Designing a minibinder against an SMI1/KNR4 family protein

Target, an SMI1/KNR4 (SUKH-1) family sequence from Bacillota: MEMKEMFKEFDFNEKPKKVITVINGLNLPDDYLAFISKHNGGEGPLGENNYGRFYKIEELEAINEEYDVQNSWPGYVVIGGIDDVLWAYNPEKKVYCQIDSCNTDEDAYYTISNNFEEFLIKMDGELAD

Starting binder, 68 residues: SRFLRGMAEWIIKKMRKNGLDPSRLIELLEQFERGELSEVEMAAANKEYLARVREAGRENARLAELHQ

The predicted pose of the binder on its target:
């Protein structure tokens, strides 16, 4: 599924006034920043099987503080999610993943992906089965 | 909120596609829009019905494979 089709029913926010590139000392990846600079996140269907949100860039610092991400999932920045599932990026590992916020074991991290497009495709594909 | 409403509407559409009756979720969404159901209760309903949609989808896929 192509990116255009992935977002076909997604409700995009308006373009951000300012793009923030660093959260808690962690650099956000270029492909995510390219996405957020055109559309300041949004919410809705993501492909055939997924639903969720990407937070506005100006909300990320507060969201990461609210979830205590720096202490709970060191090295990660939360950029979105749905219910108890957080969507995050680790700049040291250079991966996106889903985080089950209710799971304290090492298998809380899944859908490990090398880029934003792969992440969206994997999340949708894993929910089909 | 708009997120919870949008999610419920999407789940209702998926329920119909998978042969499930959405009547109860529709009633809960109407209660939510009237302020008679809390955000916590609406989120819980969405989570439960989405799980039912996904289970039905897996079962329908298994049945389709058996007929090939």

The target's site combines strand residues suited to nonpolar packing, Pro45, Tyr51 and Ile82, with the charged Glu43 and Arg53. Its loops supply Asn49 and the acidic Glu48, Asp83 and Asp84. The binder meets this surface with its N-terminal loop and its first and third helices. All structures here are modelled, so every effect on binding is a prediction rather than a measurement.

1. Would swapping the starting design for the R54E variant improve binding? Prediction: No, a large setback. Binder Arg54, in helix 3, hydrogen-bonds to the backbone of target Asn49 and rests against target Leu127. With glutamate, no reliable bound arrangement emerges. It probably cannot replace arginine as a hydrogen-bond donor, and its charge may repel the target's acidic loops.

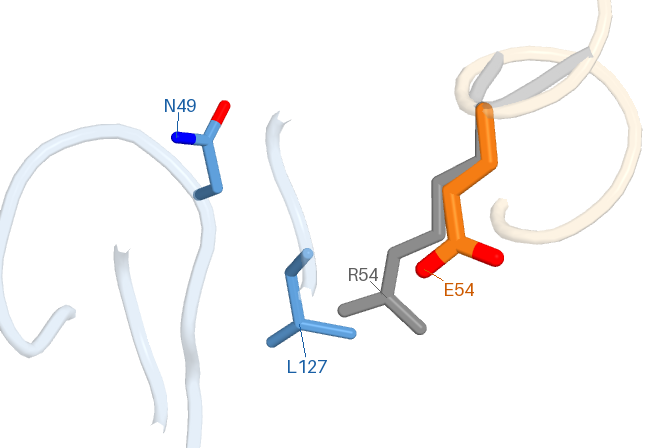
R54E overlaid on the earlier pose, with the old side chain gray, the new one orange, and target Asn49 and Leu127 blue. Throughout, dashed lines are the polar contacts of just the one model drawn; some don't hold up in repeat predictions, and the text doesn't count them.

2. Could M7V weaken the interaction? Prediction: Yes, it likely does. Binder Met7, in helix 1, lies against target Tyr51 and Ile82 and makes a backbone hydrogen bond to Tyr51. The valine variant cannot be placed with confidence. A short, branched side chain may fail to reach this patch, and valine also suits helices less well.

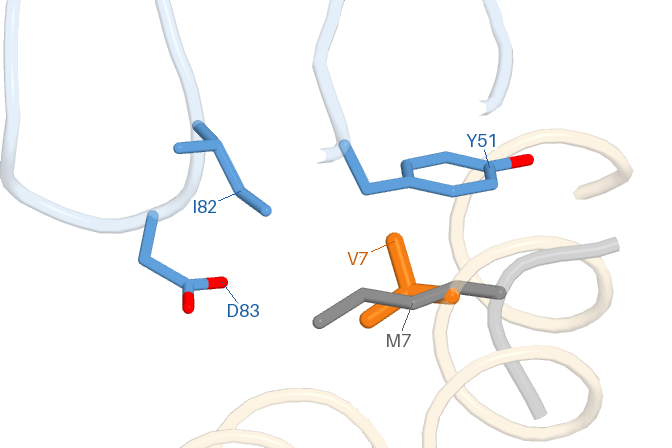
M7V beside target Tyr51, Ile82 and Asp83.

3. For binding, is the variant with R2Y and F3Y an upgrade or a downgrade? Prediction: A downgrade. In the binder's opening loop, Phe3 contacts target Glu43, Tyr51, Gly52 and Arg53; tyrosine keeps only Glu43 and Arg53. Binder position 2 merely grazes the target before and after. The added hydroxyl at position 3 may fit poorly, but either mutation could be responsible.

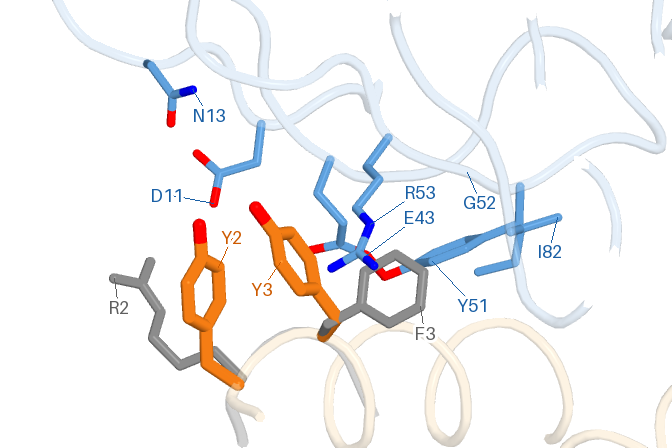
R2Y and F3Y with target residues including Glu43, Tyr51, Gly52 and Arg53.

4. How does W10F affect the thermodynamic favourability of binding? Prediction: It goes down. Binder Trp10, in helix 1, covers target Pro45, Asn49, Asn50 and Tyr51. Phenylalanine touches the same residues, though its smaller ring may cover them less fully. Nearby, binder Lys14 trades its salt bridge with target Glu48 for a hydrogen bond to target Asn49.

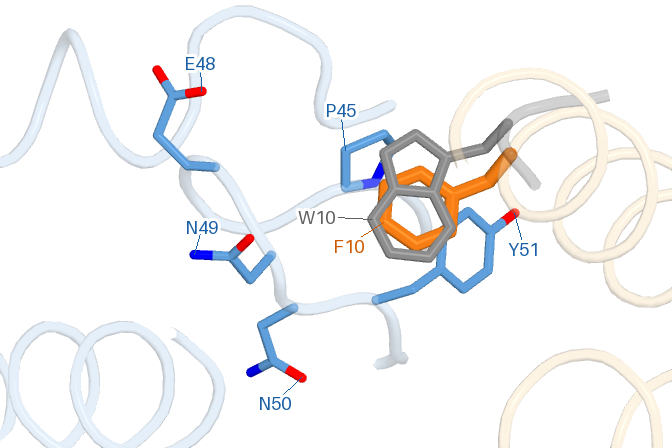
W10F beside target Pro45 and Glu48 through Tyr51.

5. What happens to binding in the F3Q variant? Prediction: It likely falls sharply. Binder Phe3 lies across target Glu43 and Tyr51 through Arg53, whereas the glutamine variant finds no convincing placement. A flexible, polar amide seems a poor substitute for a flat, nonpolar ring here.

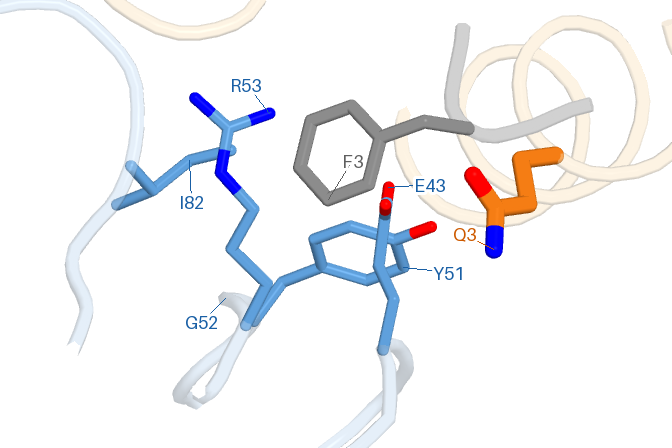
F3Q with target Glu43, Tyr51, Gly52, Arg53 and Ile82.

6. If the current lead, still the starting design, acquires M7F, which way would binding move? Prediction: Upward, most likely. Binder Phe7 retains methionine's contacts with target Tyr51 and Ile82, including the backbone hydrogen bond. Binder Gly6 gains a backbone hydrogen bond to target Tyr51, while binder Lys14 loses its salt bridge to target Glu48. The broad, rigid ring plausibly fills the patch better. M7F is carried forward.

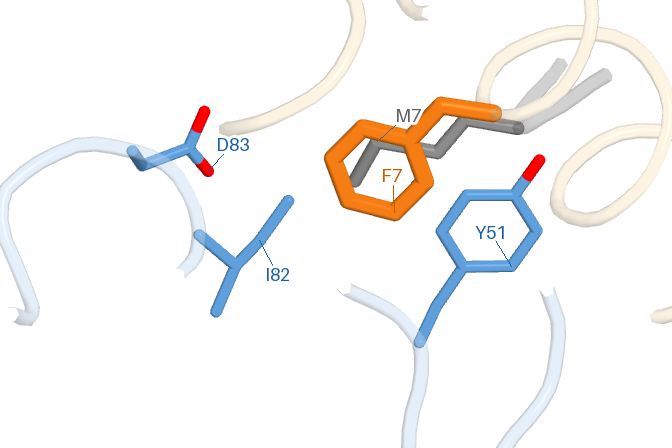
M7F beside target Tyr51, Ile82 and Asp83.

7. Would swapping the current lead for the variant with F7Q and K47L improve binding? Prediction: No, a large setback. Binder Gln7 holds on to target Tyr51 but loses Ile82. In helix 3, replacing binder Lys47 removes a salt bridge with target Asp84, leaving a leucine that only brushes target Asp83. Lost nonpolar packing and lost charge pairing could both contribute.

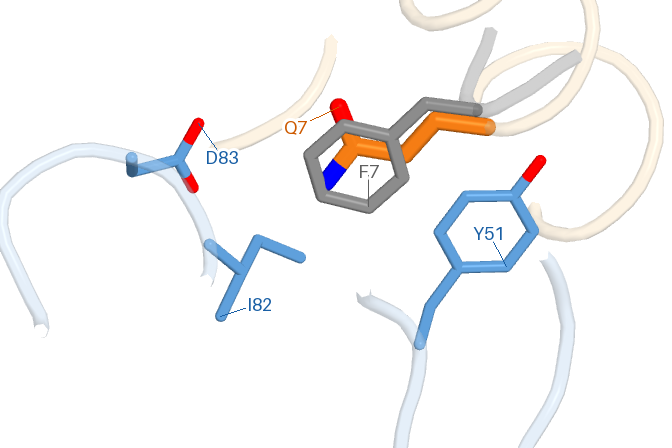
F7Q beside target Tyr51, Ile82 and Asp83.

8. Could A43Y weaken the interaction? Prediction: Yes, it likely weakens it. Binder Ala43, in helix 3, has no consistent target contact. Tyrosine reaches target Asp83 and hydrogen-bonds to its backbone, while binder Lys47 switches its salt bridge from target Asp84 to Asp83. That switch may be costly, but the contacts do not clearly explain the decline.

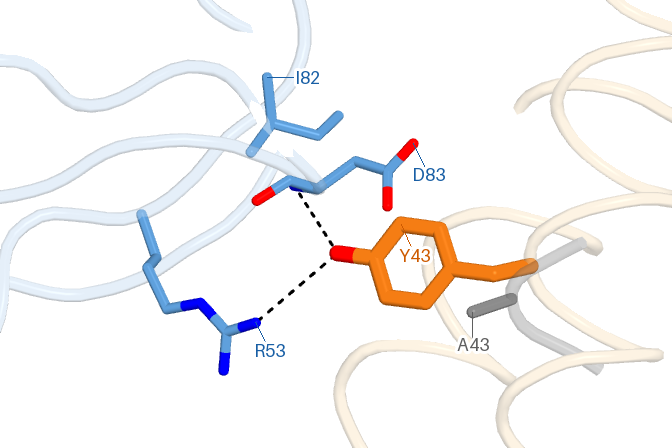
A43Y with target Arg53, Ile82 and Asp83.

9. For binding, is W10L an upgrade or a downgrade? Prediction: A severe downgrade. Without binder Trp10 spanning target Pro45 and Asn49 through Tyr51, the binder's placement becomes uncertain. Together with round 4, this suggests that aromatic area matters: a smaller ring hurts, and having no ring hurts more.

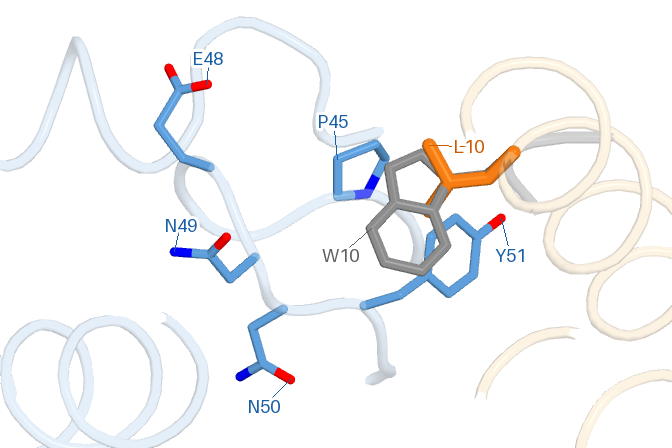
W10L overlaid on the earlier pose, with target Pro45 and Glu48 through Tyr51.

10. How does F3E affect the thermodynamic favourability of binding? Prediction: It drops steeply. Binder Glu3 forms a salt bridge with target Arg53 but gives up phenylalanine's contacts with target Tyr51 and Gly52. Binder Gly6 also loses its hydrogen bond to Tyr51. The new charge pair apparently cannot repay the lost packing, and neighbouring target Glu43 may repel the carboxylate.

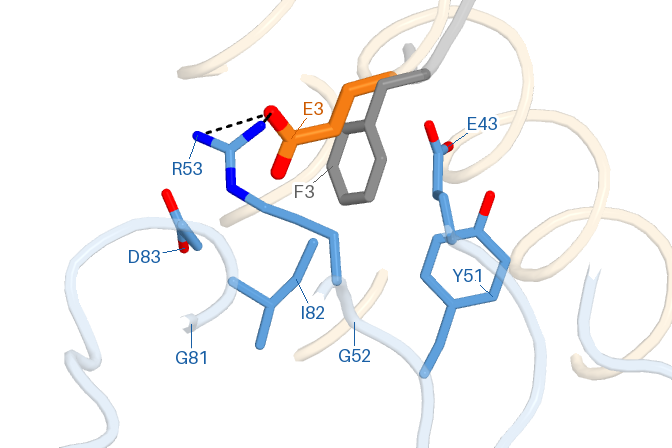
F3E with target residues including Glu43, Tyr51, Arg53 and Ile82.

11. What happens to binding with F3I and W10R together? Prediction: It likely goes far down. The binder loses two rings that both lean on target Tyr51, and no dependable complex results. Earlier rounds suggest that each position prefers its original aromatic residue, although this one cannot divide the blame.

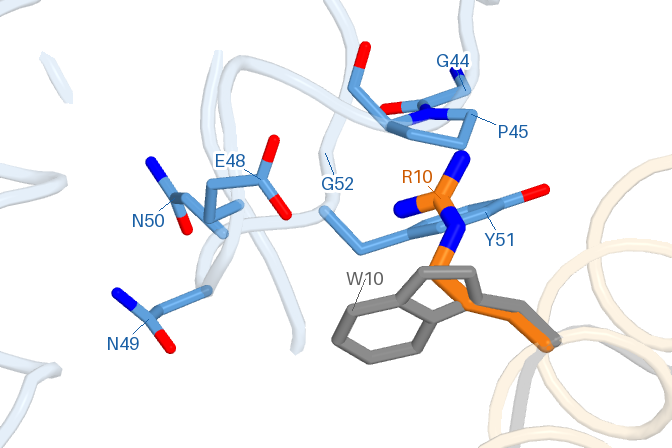
W10R overlaid on the earlier pose, with target residues including Pro45, Asn49 and Tyr51.

12. If the current lead acquires L25Y and R54Y, which way would binding move? Prediction: Upward, most likely. Binder Tyr54 preserves the hydrogen bond to target Asn49's backbone and the contact with target Leu127, and adds packing against Asn49. Unlike glutamate, tyrosine offers both a donor and a ring. Binder position 25, in helix 2, makes no lasting target contact either way. The binder also shifts: its Phe3 leaves target Glu43, Tyr51 and Gly52, its Leu4 meets target Glu43 and Arg53, and its Arg2 reaches target Tyr67. Neither mutation can be credited alone, and both are carried forward.

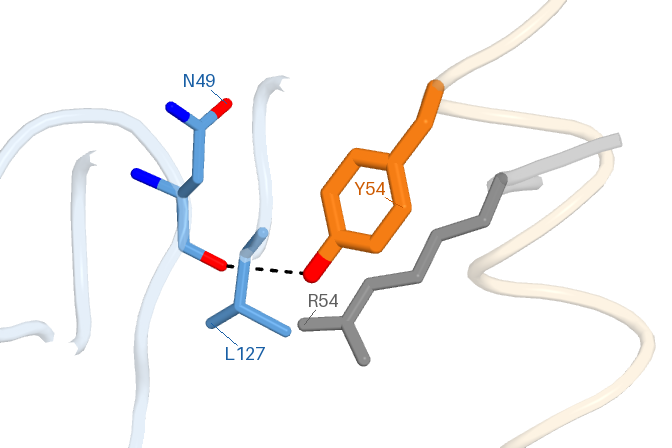
R54Y beside target Asn49 and Leu127.

13. Would swapping the current lead for the variant with G6F and A43N improve binding? Prediction: No, a major setback. Binder Gly6, in helix 1, skims target Glu43 and Tyr51, and binder Ala43 now sits against target Asp83. The variant has no trustworthy bound position. There may be no room for a ring at position 6, though the asparagine could also be at fault.

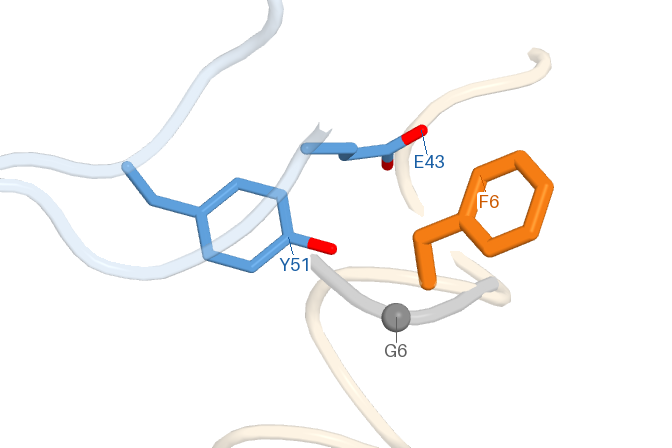
G6F beside target Glu43 and Tyr51.

14. Could F7Q alone weaken the interaction? Prediction: Yes, likely by a lot. Binder Phe7 now contacts target Tyr51, Ile82 and Asp83, and glutamine leaves the complex poorly defined. Since binder Lys47 is untouched this time, the result points to a need for nonpolar bulk at position 7.

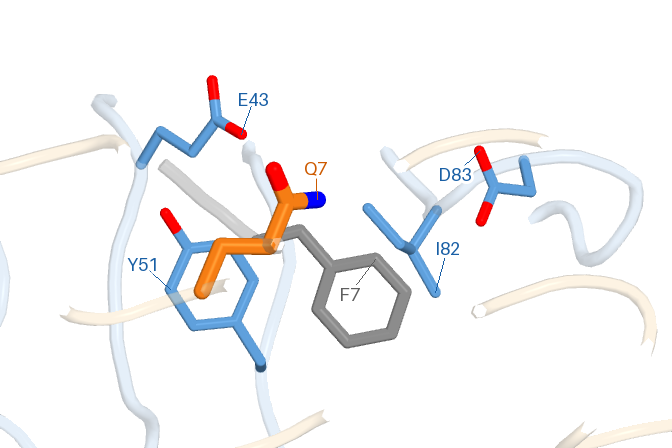
F7Q with target Glu43, Tyr51, Ile82 and Asp83.

15. For binding, is A43Y an upgrade or a downgrade on the current lead? Prediction: An upgrade. Binder Tyr43 extends alanine's contact with target Asp83 to Asp84, and binder Lys47 regains its salt bridge to Asp84. Meanwhile, binder Leu4 loses target Ile82, and binder Phe7 loses its backbone hydrogen bond to target Tyr51. In round 8 this mutation cost the Asp84 bridge, so the shift in round 12 may be what lets the ring and bridge coexist. A43Y is carried forward.

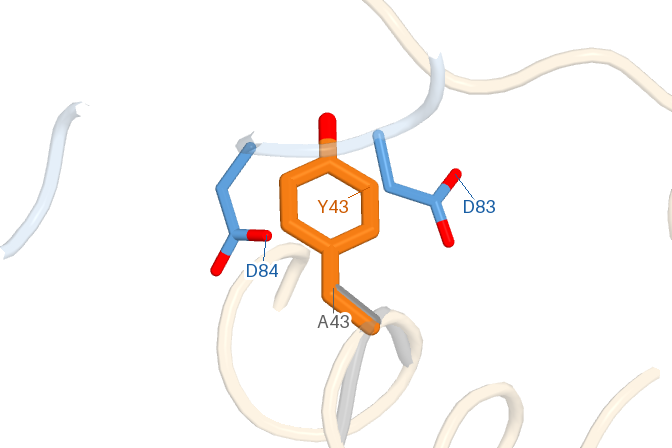
A43Y beside target Asp83 and Asp84.

16. How does E39D affect the thermodynamic favourability of binding? Prediction: It is essentially unaffected. Binder position 39, in helix 3, keeps its charge, and neither side chain engages the target consistently. Binder Phe7 recovers its backbone hydrogen bond to target Tyr51 without evident benefit. The current lead stays.

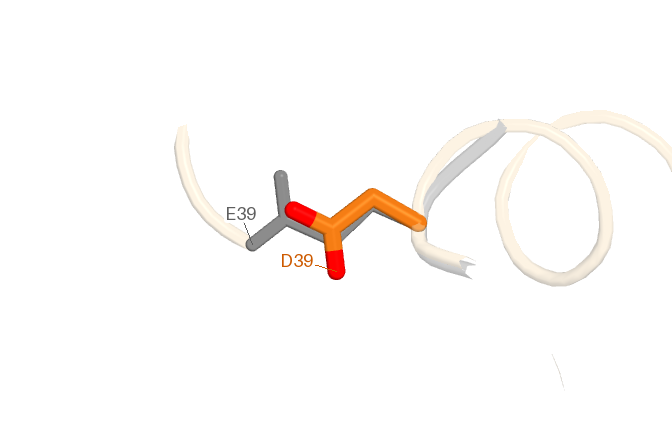
E39D, with no target residue close enough to draw.

17. What happens to binding in the R2P variant? Prediction: It likely stays put. Binder Arg2 contacts target Tyr67 and Asp83 and hydrogen-bonds to target Ser101. Proline instead makes a backbone hydrogen bond to target Arg53. The exchange may balance out, or these loop contacts may matter little. The mutation is not kept.

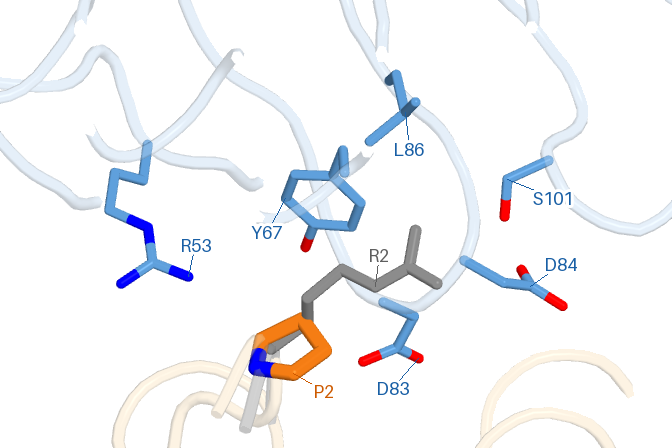
R2P with target residues including Arg53, Tyr67, Asp83 and Ser101.

The best design carries M7F, L25Y, A43Y and R54Y and is predicted to bind far better than the start: SRFLRGFAEWIIKKMRKNGLDPSRYIELLEQFERGELSEVEMYAANKEYLARVYEAGRENARLAELHQ

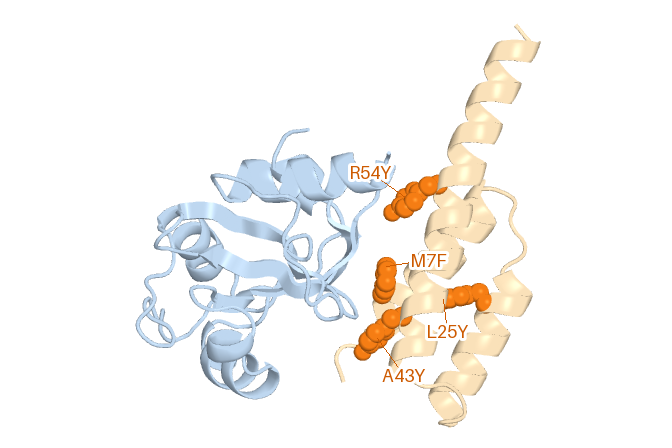
The final complex, with the target pale blue, the binder pale orange, and the M7F, L25Y, A43Y and R54Y side chains as orange spheres.

The predictions favour large aromatic residues on binder helix 1: Phe7 against target Tyr51 and Ile82, and Trp10 across target Pro45 and Asn49 through Tyr51. On helix 3, they favour a side chain at binder position 54 that can hydrogen-bond to target Asn49's backbone and reach Leu127, with tyrosine tested only alongside L25Y. Binder Tyr43 suits target Asp83 and Asp84 in the shifted pose, where binder Lys47 can also pair with Asp84.

The predictions argue against small or polar replacements at binder position 7, smaller side chains at 10, and glutamate at 54. Binder position 3 prefers phenylalanine to polar or acidic residues, at least in the original pose, while positions 2 and 39 tolerate the mutations tried. An added hydrogen bond or salt bridge is not enough to expect tighter binding, especially when it costs aromatic packing.